User: The target is a nucleotidyltransferase domain-containing protein from Clostridia.

Target sequence: MAVTSLQEIRKTINSICQDDRINRIVLFGSYARGSEDDHSDIDLFIDSDRQITGFDYFELKACFEDALGCEIDLVSDVDLIPYSRIENEIRTTGVTVYER

Starting binder sequence: MEEEEEEEEEAILEAAKAILRALYKALRERYNELKARGEPGREEIEAVRILMDALYEVRRILIRARQQ

Co-folded model of the target and the binder:
Amino acid sequence: MAVTSLQEIRKTINSICQDDRINRIVLFGSYARGSEDDHSDIDLFIDSDRQITGFDYFELKACFEDALGCEIDLVSDVDLIPYSRIENEIRTTGVTVYER
Amino acid sequence: MEEEEEEEEEAILEAAKAILRALYKALRERYNELKARGEPGREEIEAVRILMDALYEVRRILIRARQQ
């Protein structure tokens, strides 16, 4: 069963986030807007000062997916293109769910 | 002609994404199996990590292509 509320997402992320390299995690997309449905992915942005890449990225993604019970779309600060549609969405609709 | 090429490019990107997803899931499962057995196959564990790093770089290329 997918986690369906911002508070449940925040609680889950805070309970499993143990990596000191993570500065901030921002929820965006349909879950941040309150327009999600049963098929919506949870969209998360991670700010790690570009330190989480490669194998570490995939392990973190899997860790979040396991804890949340559904697939997520994990956007890294390494992935983000300035002024892109995704960057704008994170900035305008994003809700911080974890901050160091 | 250009329409056909664009449709072909999109199909290739979608196939690449599907293959990438399948590969990293398989590699992650293999990595977890190797770790659970302790330290047998240190070279195999290293090879899996290198492959996952390479897949991450391919993922970055695909993401940038989609944002262009």
């Amino acid at each position: 069963m997918a986690v369906t509320s911002l508070q449940e997402i925040r609680k889950t992320i805070n309970s499993i986030c143990q990596d000191d390299r993570i500065n901030r995690i921002v929820l965006f997309g349909s879950y941040a807007r309150g327009s999600e449905d049963d098929h919506s992915d949870i969209d998360l942005f991670i700010d790690s000062d570009r330190q989480i890449t490669g194998f570490d990225y995939f392990e973190l993604k899997a860790c979040f997916e396991d804890a949340l019970g559904c697939e997520i779309d994990l956007v890294s600060d390494v992935d983000l293109i300035p002024y892109s549609r995704i960057e704008n969405e994170i900035r305008t609709t994003g809700v911080t769910v974890y901050e160091r | 002609m250009e329409e056909e090429e664009e449709e072909e490019e999109e199909a290739i990107l979608e196939a690449a994404k599907a293959i990438l997803r399948a590969l990293y899931k398989a590699l992650r499962e293999r990595y977890n199996e190797l770790k659970a057995r302790g330290e047998p196959g240190r070279e195999e564990i290293e090879a899996v990590r290198i492959l996952m790093d390479a897949l991450y770089e391919v993922r970055r290329i695909l993401i940038r292509a989609r944002q262009q």

All structures and effects of sequence changes here are computed rather than measured.

Is the binder with p.Asn32Arg + p.Tyr56Phe + p.Ile63Tyr predicted to bind more weakly or more strongly than the starting design?

Reply: More strongly, by prediction, and this candidate becomes the current lead. The starting design has no reliable binding mode, but now one emerges. On the binder's second helix, Phe56 nestles among target Thr53, Gly54, Tyr57, Phe58 and Val78, while Tyr63 lies against target Val75 and Asp79. On the first helix, Arg32 forms a salt bridge with target Asp66. The three substitutions arrive together, so none gets sole credit.

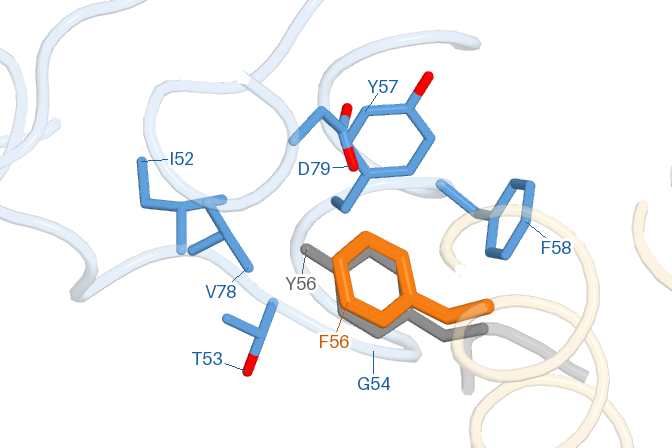
Binder p.Tyr56Phe near target Tyr57, Phe58 and Val78, with the old side chain gray, the new one orange and target residues blue. These views use one predicted model apiece and draw its polar contacts as dashes; the text goes by what most predictions agree on, which may be fewer bonds.

User: Is p.Arg28Leu + p.Arg59Lys + p.Tyr63Arg enhancing, neutral or detrimental?

Reply: Neutral in the predictions, so the current lead stays. Leu28 trades a salt bridge with target Glu65 for contact with target Phe55. Lys59 keeps its bridge to target Asp79 but loses arginine's hydrogen bonds, and Arg63 leaves target Val75 and pairs with target Asp73. Gains and losses may cancel.

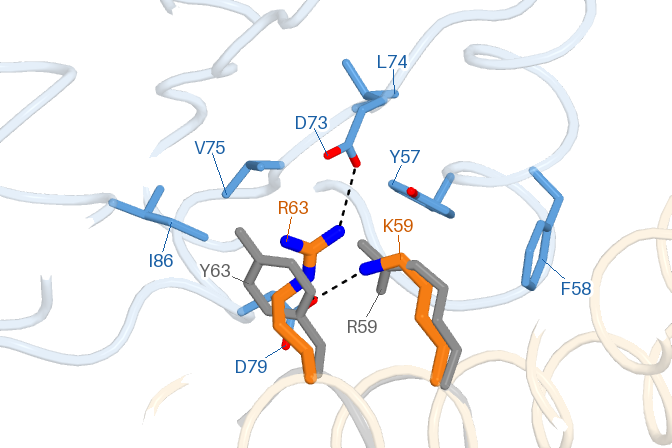
Binder p.Arg59Lys + p.Tyr63Arg with target Tyr57, Asp73, Val75 and Asp79.

User: Is p.Arg49Ile a good or bad idea for binding?

Reply: Neither, really: predicted binding holds steady, and Arg49 stays. Both side chains rest against target Phe55 from the second helix, suggesting that this contact needs hydrocarbon more than charge.

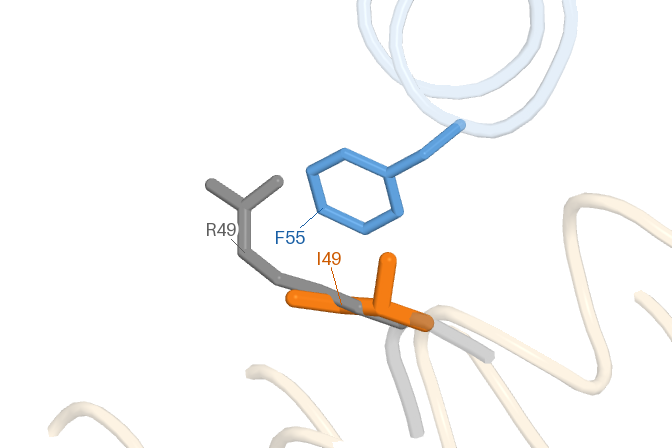
Binder p.Arg49Ile beside target Phe55.

User: Could p.Arg59Asn boost predicted binding?

Reply: No, it is predicted to reduce binding and is dropped. Binder Arg59 lies along target Tyr57 and Phe58, hydrogen-bonds to Tyr57 and the Leu74 backbone, and pairs with Asp79. With asparagine, the binder's placement becomes uncertain. A short, neutral side chain probably cannot span those rings and satisfy the acid.

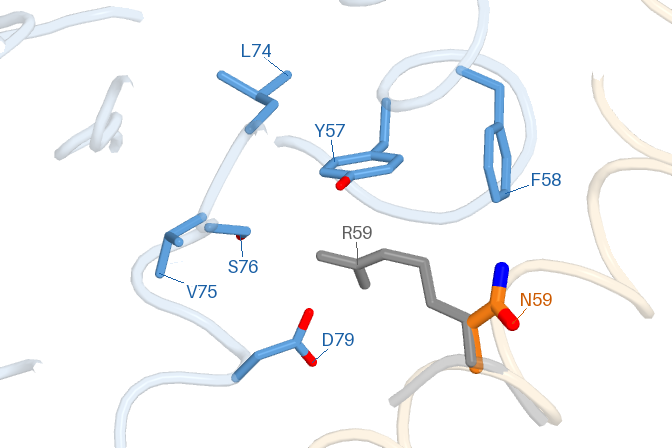
Binder p.Arg59Asn with target Tyr57, Phe58, Leu74 and Asp79.

User: Does p.Arg59Lys alone leave binding unchanged?

Reply: No, predicted binding goes up, making this the current lead. Lysine preserves the contacts with target Tyr57 and Phe58 and the salt bridge to Asp79, so length and positive charge seem to matter. It loses arginine's hydrogen bonds, however, and the contacts don't explain why it does better.

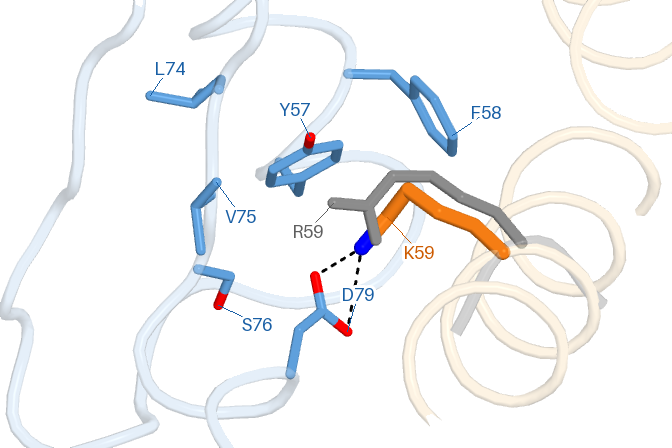
Binder p.Arg59Lys with target Tyr57, Phe58 and Asp79.

User: What's the likely effect of p.Leu55Gln?

Reply: A large loss in predicted binding, so Leu55 stays. This second-helix leucine presses against target Phe58, and with glutamine no dependable complex emerges. A polar amide is probably a poor cover for that hydrophobic ring.

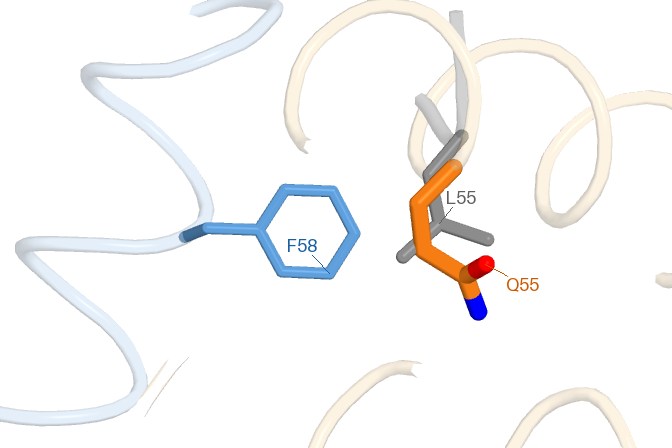
Binder p.Leu55Gln beside target Phe58.

User: Is the p.Arg60Val candidate expected to bind more weakly or more strongly than the current lead?

Reply: More strongly, as modelled, and it takes over as the current lead. Both residues touch target Val78, a nonpolar loop residue that plausibly prefers a small hydrophobic neighbor to a long charged one. The gain comes even though binder Lys59 loses contact with target Phe58.

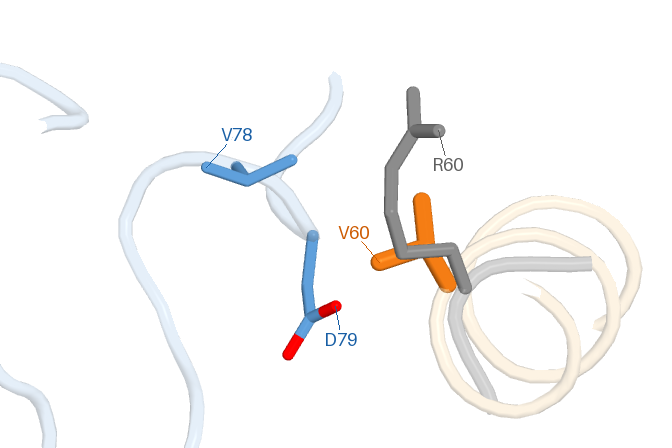
Binder p.Arg60Val with target Val78 and Asp79.

User: How would you classify p.Tyr24Phe + p.Lys59Asn + p.Leu62Val?

Reply: Strongly detrimental by prediction, and set aside. Binder Tyr24, on the first helix, touches target Phe58, Lys61 and Glu65 and hydrogen-bonds to Glu65 and the Ala62 backbone. Phenylalanine lacks the hydroxyl and keeps only Phe58. Asn59 gives up target Tyr57 and Asp79, touching Phe58 instead, while position 62 has no consistent target contact either way. Binder Arg21 also comes close to the like-charged target Lys61. Asparagine at 59 already fares poorly alone, so the hydroxyl's share is uncertain.

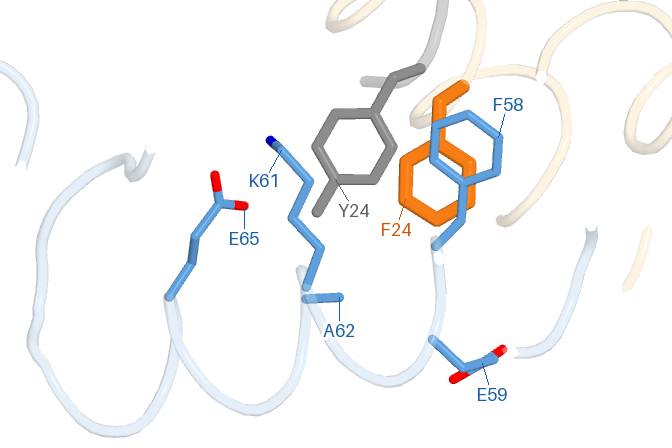
Binder p.Tyr24Phe with target Phe58, Lys61, Ala62 and Glu65.

User: Good idea or bad idea: p.Phe56Ser?

Reply: Bad idea, by prediction: binding drops sharply, and Phe56 stays. Its ring fills the space among target Thr53, Gly54, Tyr57, Phe58 and Val78. With serine the binder has no settled position, presumably because a small polar side chain leaves that space empty.

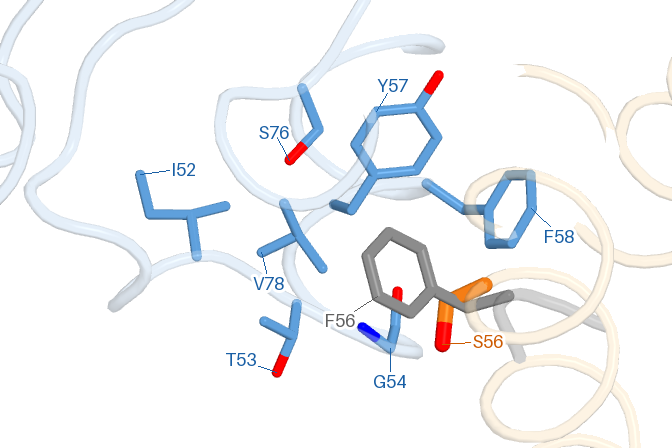
Binder p.Phe56Ser, overlaid on the earlier design's pose, with target Tyr57, Phe58 and Val78.

User: Could p.Arg28Gln + p.Arg66Leu strengthen predicted binding?

Reply: No, computed binding stays level, and the current lead stands. Gln28 exchanges the salt bridge to target Glu65 for a hydrogen bond to the target's Phe58 backbone. Binder Tyr24 switches its hydrogen bond from Glu65 to target Lys61, while binder Lys25 picks up Glu65, perhaps compensating. Neither residue at 66 engages the target consistently.

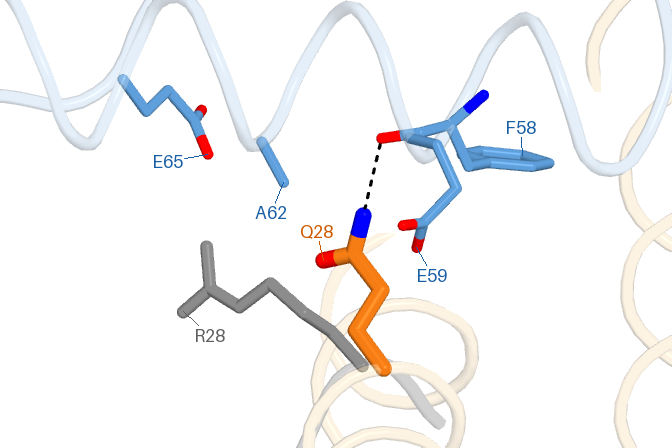
Binder p.Arg28Gln with target Phe58, Ala62 and Glu65.

User: Does p.Tyr31Lys + p.Phe56Ile leave binding unchanged?

Reply: No, predicted binding falls steeply, and neither is kept. Binder Tyr31 normally rests on target Phe55 and binder Phe56 sits beside target Tyr57 and Phe58, but without those rings the complex is poorly defined. Isoleucine may be hydrophobic yet ill-shaped for the site, though its effect can't be separated from the lysine's.

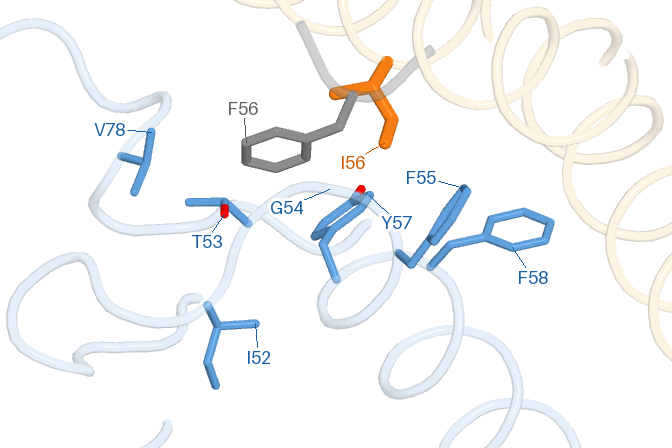
Binder p.Phe56Ile with target Tyr57, Phe58 and Val78.

User: What should I expect from p.Arg32Trp + p.Asp53Ala + p.Gln68Asp?

Reply: A predicted loss in binding, so the current lead stays. Trp32 gains contact with target Phe55 and a hydrogen bond to target Glu59, but forfeits the Asp66 salt bridge. Ala53 loses aspartate's hydrogen bond to the target's Phe55 backbone and only grazes Gly54. At the binder's tail, Asp68 leaves target Ile81 and just brushes Arg85. Binder Arg28 also loses target Glu65. The new contacts apparently don't repay these losses.

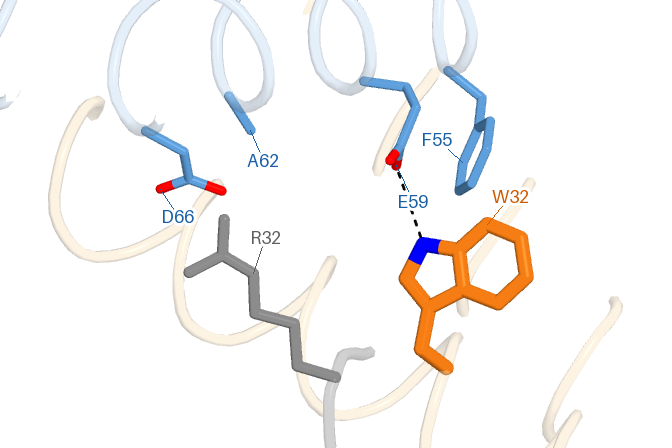
Binder p.Arg32Trp with target Phe55, Glu59 and Asp66.

User: Is predicted binding weaker or stronger with p.Met52Gln?

Reply: Much weaker, as modelled, and the candidate is discarded. Binder Met52, on the second helix, touches both target Phe55 and Phe58, whereas glutamine yields no trustworthy binding mode. The two side chains are similar in length, which points to polarity as the problem.

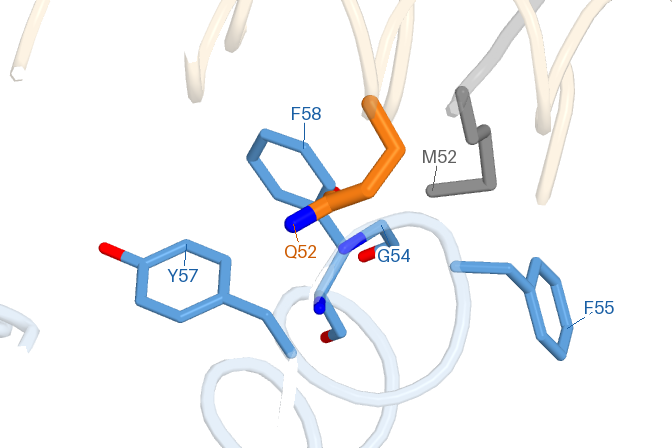
Binder p.Met52Gln, overlaid on the earlier design's pose, with target Phe55 and Phe58.

User: Is p.Arg28Val + p.Tyr31Phe enhancing, neutral or detrimental?

Reply: Detrimental in the predictions, so neither carries forward. Val28 still touches target Ala62 but cannot pair with Glu65, which binder Tyr24 also stops leaning on. Phe31 retains the contact with target Phe55. Thinner coverage of Glu65 may contribute, but other candidates lose Arg28 without a net cost, so the cause remains open.

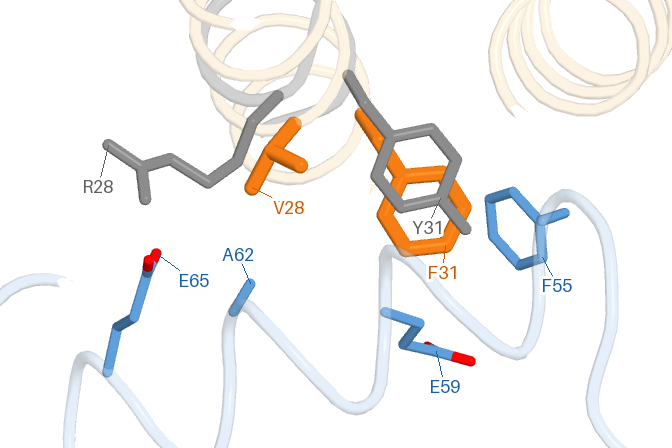
Binder p.Arg28Val + p.Tyr31Phe with target Phe55, Ala62 and Glu65.

User: Is p.Tyr31Arg a good or bad idea?

Reply: Bad idea as modelled: binding drops, and Tyr31 stays. Arginine still touches target Phe55 and adds a salt bridge to target Glu59, while binder Tyr24 loses its packing against target Glu65. The new charge pair may not make up for tyrosine's particular fit.

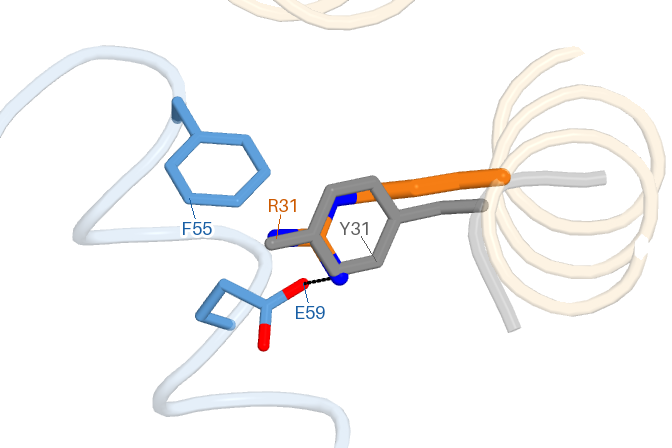
Binder p.Tyr31Arg with target Phe55 and Glu59.

User: Could p.Arg49Lys + p.Met52Phe boost predicted binding?

Reply: Yes, it is expected to, and this becomes the current lead. Lys49 keeps the contact with target Phe55, and Phe52 meets both target Phe55 and Phe58, as methionine did. Binder Lys59 gains hydrogen bonds to target Tyr57 and the Leu74 backbone, and binder Tyr63 now touches target Asp73. A ring at 52 plausibly fits the aromatic pair more snugly, although neither substitution is tested alone.

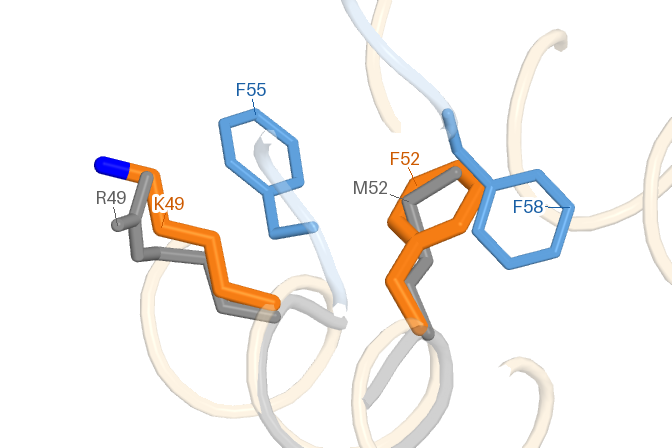
Binder p.Arg49Lys + p.Met52Phe with target Phe55 and Phe58.

User: Does p.Lys25Tyr + p.Phe52Ile + p.Phe56Gln leave binding unchanged?

Reply: No, computed binding goes far down, and the current lead stays. The candidate removes binder Lys25's salt bridge to target Glu71 and both binder rings flanking target Phe58, and no convincing complex remains. Losing Phe56 is a plausible cause, given the serine result, but all three may contribute.

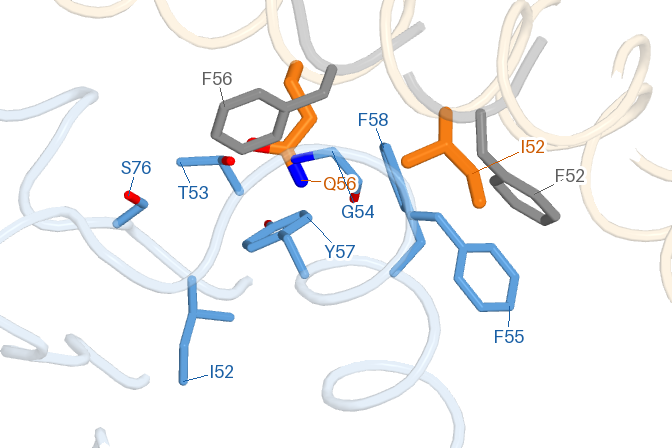
Binder p.Phe52Ile + p.Phe56Gln, overlaid on the earlier design's pose, with target Phe55, Tyr57 and Phe58.

User: Which design is best overall, and what does this target want?

Reply: The best carries p.Asn32Arg + p.Arg49Lys + p.Met52Phe + p.Tyr56Phe + p.Arg59Lys + p.Arg60Val + p.Ile63Tyr. It has a confidently modelled interface and is predicted to bind far better than the start.

Final sequence: MEEEEEEEEEAILEAAKAILRALYKALRERYRELKARGEPGREEIEAVKILFDALFEVKVILYRARQQ

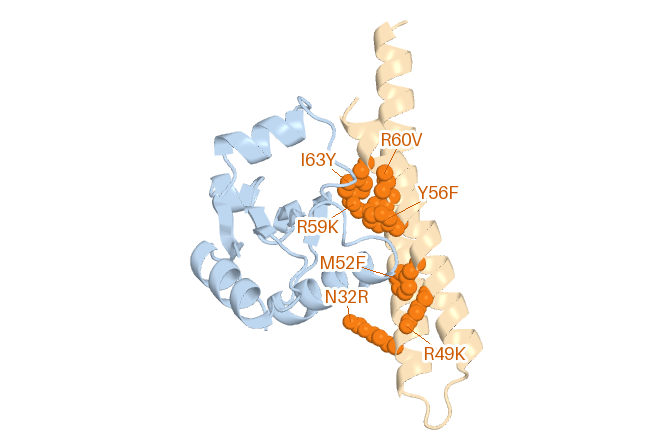
The final complex, with the target pale blue, the binder pale orange and side chains that differ from the start as orange spheres.

The predictions favor hydrophobic cover for target Phe55, Tyr57, Phe58 and Val78, supplied by binder Phe52, Leu55, Phe56 and a small Val60, with Tyr24 and Tyr31 alongside. Position 59 favors a long, positive side chain, preferably lysine, to reach target Asp79.

Around that core, the model pairs basic residues on the binder's first helix with target Glu65, Asp66, Glu71 and Asp73. Binder Asp53 hydrogen-bonds to the target's Phe55 backbone, while binder Tyr63, Arg64 and Gln67 engage the target's Asp79 loop, though their individual worth is untested. Binder positions 49 and 66 appear more forgiving.

The predictions argue against polar replacements at binder positions 52, 55 and 56, a short neutral residue at 59, and trading Tyr31 for a positive charge, even when that adds a salt bridge.